# Side-chain substitutions in a nanobody designed against an SCP2 domain

The target is an SCP2 sterol-binding domain-containing protein from Paracoccaceae.

Target sequence: MSEMVKAGVKALRKKVGDRKFDGSVRFVIRDEGSIRIDENGVSIDDSDAEVTLTASVDTFRGIIEGKVKPATAFMTGRLKVDGSMGTAMKLAGLLG

Starting nanobody, numbered sequentially along its chain: EVQLVESGGGLVQAGGSLRLSCVASGIDSSLEFVAWYRQPPGNERDWVATIFGSKTVYADSVKGRFTVSRDNAKNTLYLQMNSLEPEDTATYYCWDLDRQIWGQGTLVTVSS

Modelled complex:
């Protein structure tokens, strides 16, 4: 199991806390694995979701550490969004 | 420090139109990535529309009725709301995506 994926789960669980997300999001970290956020919380899971967010390890790490801005990453192609943009924006508003 | 202030809310009859403004102060660059959210009374905040640089995206519930535009000279984002329906009643917020700053909100009430 990737150490980056484990670290990502910890960071996202801290941000989400006890809140229940009404939707499903899959983060695909290239060459590392996938993280899922849904009504049950944050887990290591590559099941299909309403929206899939794909990024490199470096981009994902930068976002988690607050060094890469998610909207900028999206506009420059470093963060790929496939599926429901509305679900992605709902998660962004929850975490923000 | 950056601040966002929404205005233009009020009471309007169904079928009517309203234009909201979101004015930014304290920024040293343009409003590139800003979103409108709304919170209906007693409900959670819901996404309405986002401007990503020159690109705009809308929630399905407002497509064709709402339009986002930007005036960079005034550091202002606008939300033009047409064909308003009672379910559009909410407090409307703007949110700077990268700066992660929310405005205080402006109330829109649509009566039948």
């Amino acid at each position: 199991m990737s150490e980056m994926v484990k670290a990502g789960v910890k960071a996202l669980r801290k941000k989400v806390g006890d809140r229940k997300f009404d939707g499903s999001v899959r983060f695909v970290i290239r060459d590392e694995g996938s993280i899922r956020i849904d009504e049950n919380g944050v887990s290591i899971d590559d099941s299909d979701a309403e929206v899939t967010l794909t990024a490199s390890v470096d981009t994902f790490r930068g976002i988690i550490e607050g060094k890469v801005k998610p909207a900028t990453a999206f506009m420059t192609g470093r963060l790929k969004v496939d599926g429901s943009m509305g679900t992605a924006m709902k998660l962004a508003g929850l975490l923000g | 420090e950056v601040q966002l202030v929404e205005s233009g809310g009020g009471l309007v009859q169904a079928g009517g139109s309203l234009r909201l403004s979101c004015v930014a102060s304290g920024i040293d660059s343009s409003l590139e990535f800003v979103a409108w959210y709304r919170q209906p009374p007693g409900n959670e905040r819901d996404w309405v529309a986002t401007i990503f640089g020159s690109k705009t995206v809308y929630a399905d519930s407002v497509k064709g009725r709402f339009t986002v535009s930007r005036d960079n000279a005034k550091n202002t984002l606008y939300l033009q709301m047409n064909s308003l329906e009672p379910e559009d009643t909410a407090t409307y917020y703007c949110w700077d995506l990268d700066r992660q700053i929310w405005g205080q909100g402006t109330l829109v009430t649509v009566s039948s």

All structures here are models, and every effect on binding is a computational judgement of the predicted interface rather than a measurement.

## 1. F52R

Substituting arginine for Phe52 in the nanobody's CDR2 makes predicted binding much weaker than in the starting design. The phenyl ring lies against Phe74 and Met85 of the target, whereas the arginine variant cannot be placed on the target with confidence. A positive charge is probably hard to accommodate beside these nonpolar side chains. The starting design remains the running best.

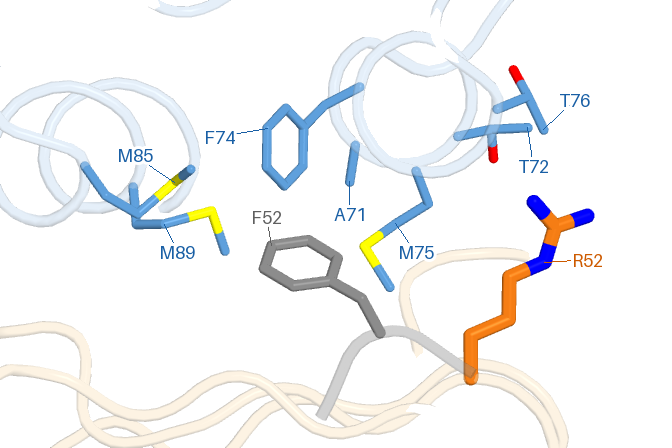
F52R near target Phe74, Met75 and Met85, with the old side chain in gray, the new one in orange and target residues in blue. Here and below, any dashes link polar atoms that lie close in one sampled model; only those that persist from model to model count as bonds in the text.

## 2. F52G

With glycine at the same position, predicted binding is essentially unchanged. The ring's contacts with target Phe74 and Met85 disappear, and Gly52 only grazes Met75. The nanobody shifts, however: its Phe33, Tyr37 and Trp47 gain packing against target Thr76, Met89 and Met85, respectively, while its Phe33, Leu97 and Asp98 lose packing against Ala71, Met89 and Lys69. This rearrangement may compensate for the missing ring. The substitution is not retained.

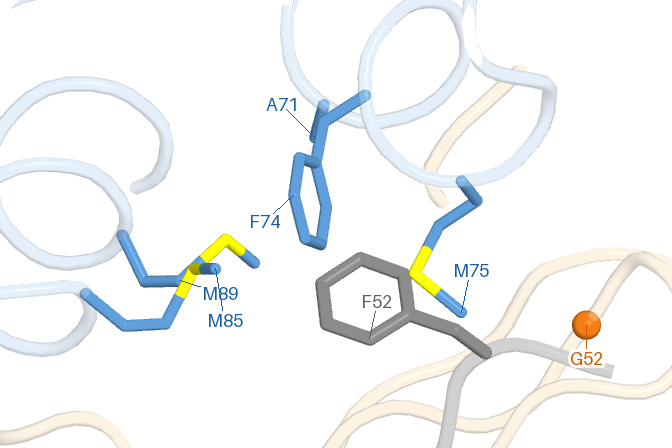
F52G with target Phe74, Met75, Met85 and Met89.

## 3. D98S

Replacing Asp98 in CDR3 with serine strengthens predicted binding. The aspartate packs against target Lys69 and Ala71 and hydrogen-bonds to Thr72 and to the backbone of Ala71 and Thr72. Serine instead makes a backbone hydrogen bond with Lys69. Elsewhere, the nanobody's Phe33 gains target Phe74, while its Leu97 loses Ala71. The aspartate's hydrogen bonds may not repay the cost of stripping water from a charged group. This variant becomes the running best.

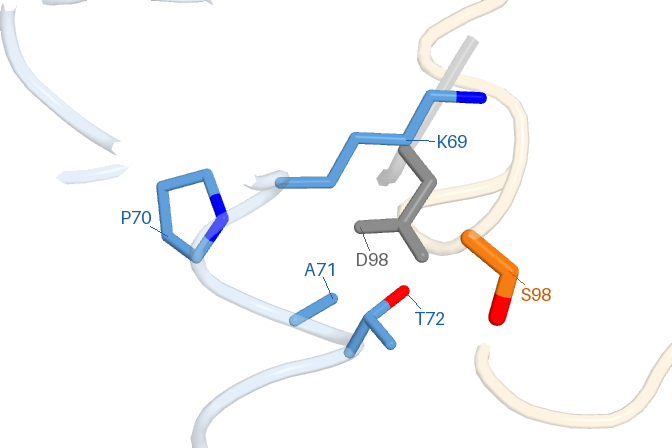
D98S with target Lys69, Pro70, Ala71 and Thr72.

## 4. W95L

Leucine in place of Trp95, at the base of CDR3, leaves predicted binding about where it was. Tryptophan rests on target Ala92 and Gly96, but the smaller leucine finds no consistent partner. The nanobody's Trp102 comes to lie against target Gly93, and its Ser98 loses the hydrogen bond with Lys69. The new tryptophan contact may offset these losses. The running best keeps Trp95.

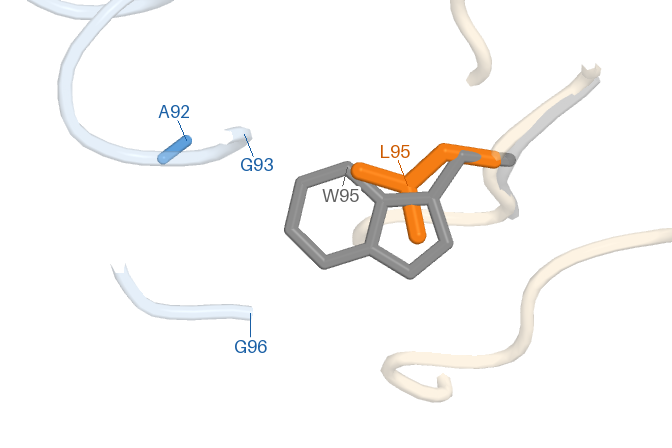
W95L with target Ala92, Gly93 and Gly96.

## 5. L97F

Predicted binding weakens when Leu97 in CDR3 becomes phenylalanine. Leucine contacts target Met89, whereas the ring lies against Pro70, Ala71 and Ala92. Other interactions give way: the nanobody's Phe33 loses target Ala71, its Trp95 loses Gly96, and its Ser98 no longer hydrogen-bonds with Lys69. The larger side chain appears to find room at its neighbours' expense, and leucine is kept.

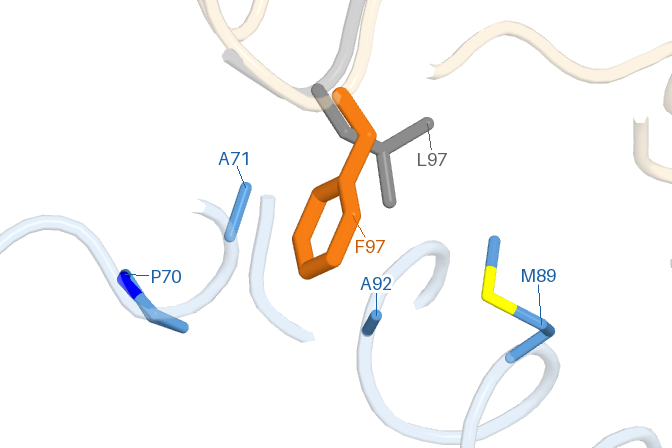
L97F with target Pro70, Ala71, Met89 and Ala92.

## 6. F33Y

Changing Phe33 in CDR1 to tyrosine gives far weaker predicted binding. Phenylalanine sits among target Ala71, Phe74 and Met75, and with tyrosine no reliable bound arrangement emerges. Since the residues differ only by a hydroxyl group, the result suggests a snug, nonpolar site with little room for an addition to the ring. The variant is set aside.

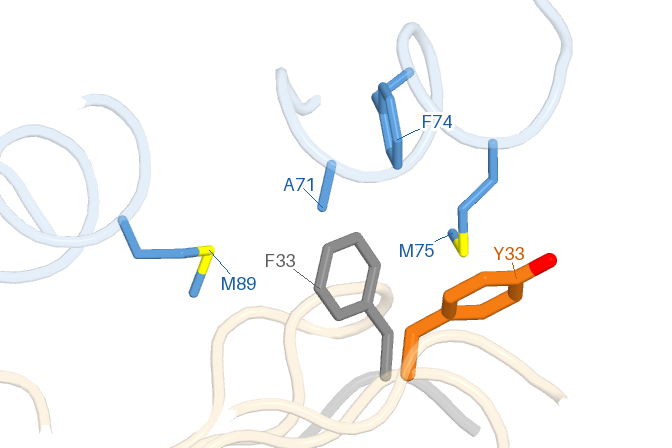
F33Y with target Ala71, Phe74, Met75 and Met89.

## 7. A35W

Tryptophan at the CDR1 position occupied by Ala35 also weakens predicted binding sharply. Alanine makes only marginal contact with target Met89, and the tryptophan variant yields no dependable model of the complex. A light contact need not imply an empty cavity: the bulky indole may crowd Met89 or the nanobody's own neighbouring side chains. Ala35 stays.

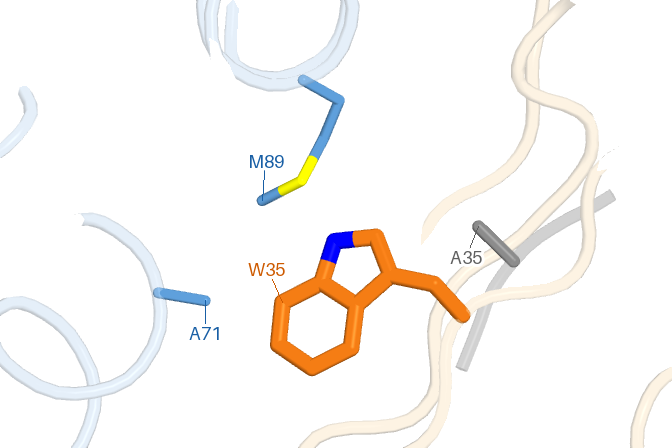
A35W with target Ala71 and Met89.

## 8. F52P

Proline in place of the nanobody's Phe52 is predicted to bind much more weakly. In the running best, the phenyl ring touches target Phe74 and Met75; with proline, the binding orientation becomes uncertain. Loss of the ring is an insufficient explanation, because glycine is tolerated here. More plausibly, proline's constrained backbone and missing amide hydrogen distort CDR2. The substitution is dropped.

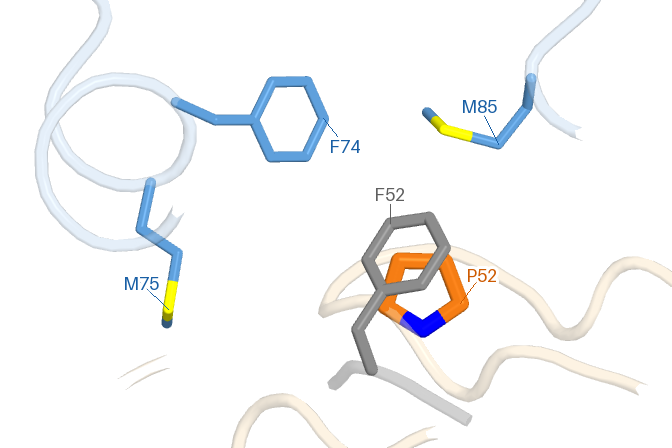
F52P with target Phe74, Met75 and Met85.

## 9. F33W

Enlarging the nanobody's Phe33 to tryptophan produces much weaker predicted binding. The indole retains the contacts with target Ala71, Phe74 and Met75 and also reaches Met89, so the contacts alone do not explain the decline. Together with F33Y, the result suggests that anything larger than a phenyl ring fits this site poorly. Phe33 is retained.

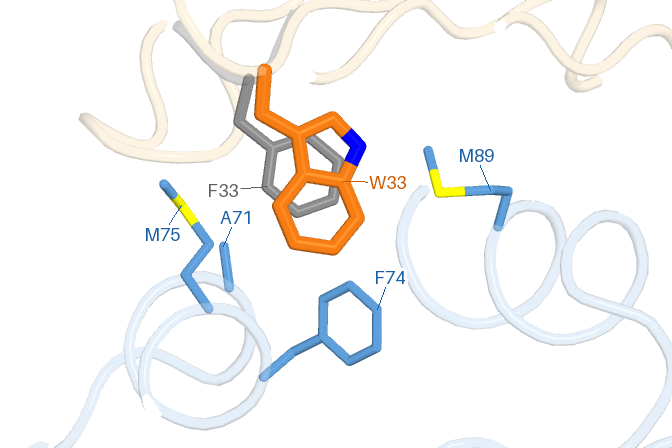
F33W with target Ala71, Phe74, Met75 and Met89.

## 10. T50Y

When Thr50 in CDR2 is replaced by tyrosine, predicted binding is weaker. Threonine lies against target Met89, and tyrosine keeps that contact while extending to Met85. Aromatic rings often pair well with methionine, but here the extra bulk may keep the two surfaces from settling together. The running best is unchanged.

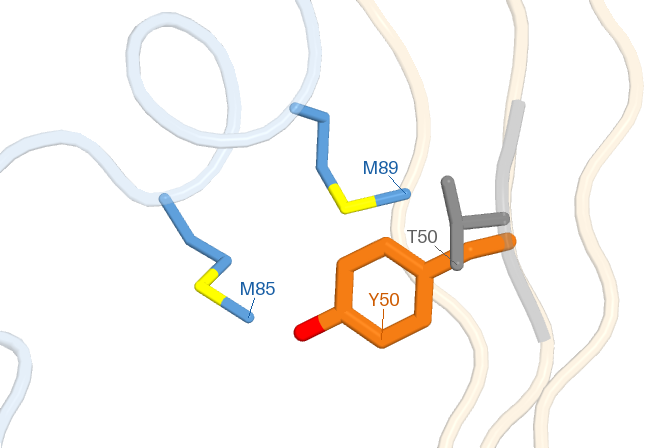
T50Y with target Met85 and Met89.

## 11. T50F

Phenylalanine at the nanobody's position 50 makes predicted binding far weaker than with threonine. It still contacts target Met89, but the framework residue Trp47 loses its packing against target Lys90. This is consistent with a ring crowding the region around Met89, although it is unclear why phenylalanine fares worse than tyrosine. Threonine stays.

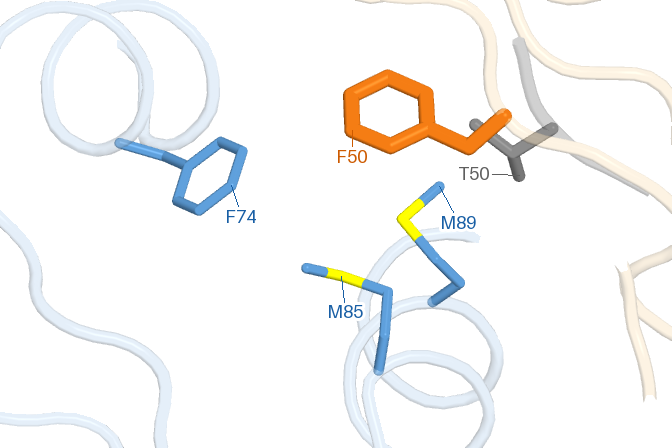
T50F with target Phe74, Met85 and Met89.

## 12. Q100E

Exchanging Gln100 in CDR3 for glutamate yields stronger predicted binding. Glutamine merely brushes target Lys69 and Pro70, whereas glutamate packs against Lys69. The two side chains are nearly the same size, so attraction between the new negative charge and the lysine is a reasonable explanation, although no salt bridge is identified. Q100E joins D98S in the running best.

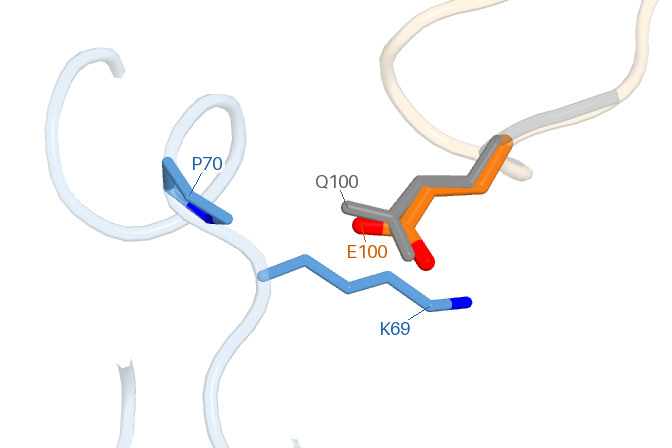
Q100E with target Lys69 and Pro70.

## 13. T50W

Substituting tryptophan for the nanobody's Thr50 brings a large drop in predicted binding. Where threonine fits against target Met89, the indole leaves the complex without a well-defined arrangement. Tyrosine, phenylalanine and tryptophan all do worse than threonine, which points to limited space at this position. The variant is not carried forward.

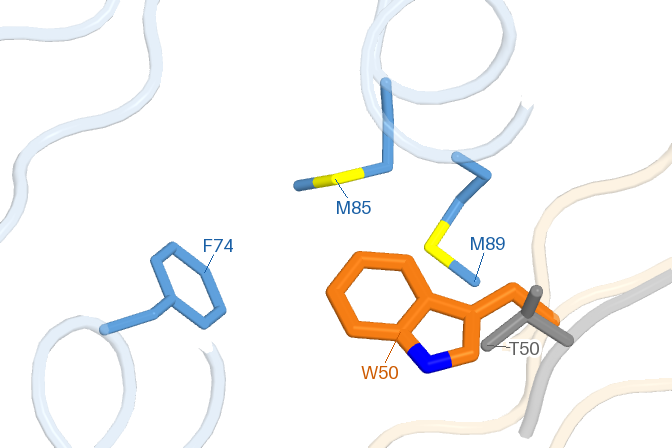
T50W with target Phe74, Met85 and Met89.

## 14. F52Y

Tyrosine in place of the nanobody's Phe52 makes predicted binding stronger. Both rings rest against target Phe74 and Met85, so the gain is not evident from the contacts. Position 52 may be open enough for the hydroxyl to remain solvated while the ring packs, in contrast to position 33. The running best now carries F52Y, D98S and Q100E.

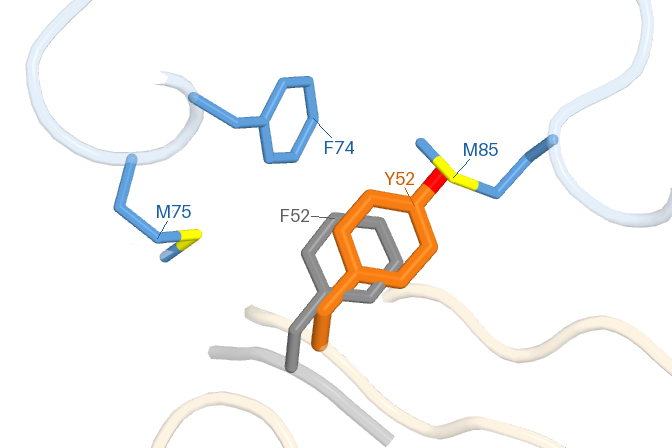
F52Y with target Phe74, Met75 and Met85.

## 15. Y52W

Taking the nanobody's new Tyr52 to tryptophan has no appreciable effect on predicted binding. The indole meets the same target residues, Phe74 and Met85. The site seems to have room for a larger aromatic group but offers it no new partner, and tyrosine is kept.

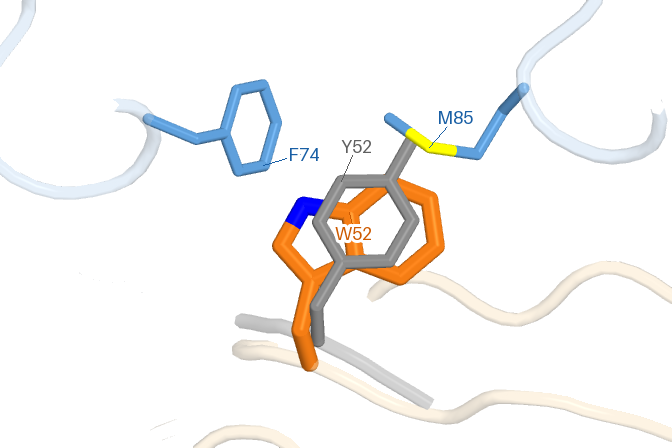
Y52W with target Phe74 and Met85.

## 16. S98P

Predicted binding holds steady when Ser98 in CDR3 becomes proline. In the current running best, serine only skims target Lys69, Ala71 and Thr72. Proline packs against Ala71 and Met75, and the nanobody's Glu32 also reaches Met75, without a net benefit. That serine and proline perform alike suggests the earlier gain came more from removing aspartate than from a specific serine interaction. Ser98 remains.

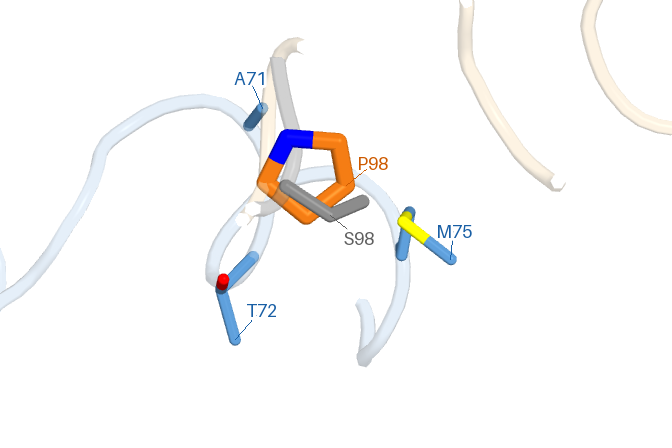
S98P with target Ala71, Thr72 and Met75.

## 17. W95I

Isoleucine in place of the nanobody's Trp95 leads to far weaker predicted binding. The packing against target Ala92 and Gly96 is lost, with no lasting contact to replace it. Leucine loses the same contacts without penalty, but it comes with a new contact between the nanobody's Trp102 and target Gly93 that does not appear here. Isoleucine's branching close to the backbone may also matter, although the two variants derive from different running bests. Trp95 is kept.

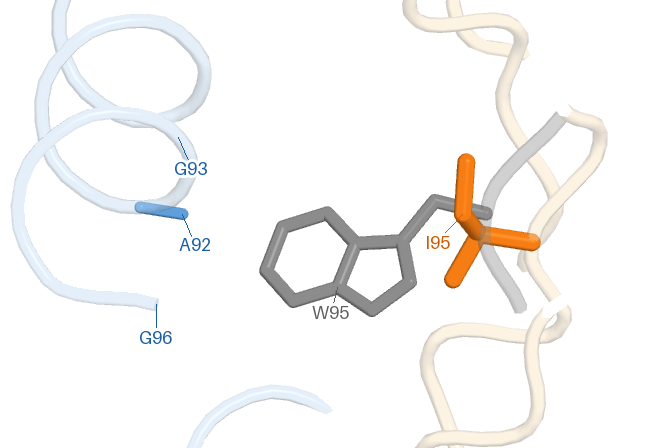
W95I with target Ala92, Gly93 and Gly96.

## The final design and what the target favours

The best design overall combines F52Y, D98S and Q100E. Its interface is modelled with confidence, and its predicted binding is much stronger than that of the starting nanobody.

Final sequence: EVQLVESGGGLVQAGGSLRLSCVASGIDSSLEFVAWYRQPPGNERDWVATIYGSKTVYADSVKGRFTVSRDNAKNTLYLQMNSLEPEDTATYYCWDLSREIWGQGTLVTVSS

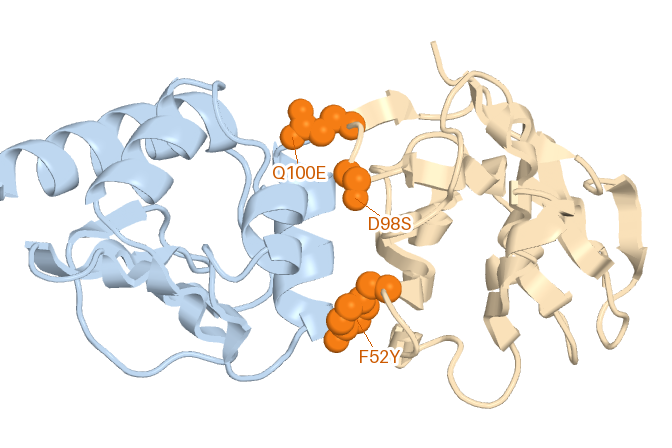
The final complex, with the target in pale blue, the nanobody in pale orange and the side chains that differ from the start as orange spheres.

The predictions favour a binder that fits closely over the target's largely nonpolar helical surface around Met89. The nanobody's Phe33, Tyr37, Trp47, Thr50 and Leu97 all contact this methionine, and Phe33 also covers target Ala71, Phe74 and Met75. Among the residues tried, phenylalanine is preferred at binder position 33, compact alanine and threonine at 35 and 50, and leucine at 97. Every enlargement at these positions weakens predicted binding, even when it reaches more target residues.

The nanobody's framework contributes too. Tyr37 hydrogen-bonds to the backbone of target Met89 and Gly93, and Trp47 lies over Gly86, Met89 and Lys90. Neither is varied here, so their importance is inferred from the model alone.

Other positions allow more choice. Against target Phe74 and Met85, the predictions favour tyrosine or tryptophan at binder position 52; glycine matches phenylalanine with a shifted pose, while arginine and proline are best avoided. Position 95, facing target Ala92 and Gly96, accepts tryptophan or leucine but not isoleucine. Near target Lys69, the placement of charge appears to matter: the predictions favour a small, uncharged residue over aspartate at binder position 98, and glutamate over glutamine at position 100.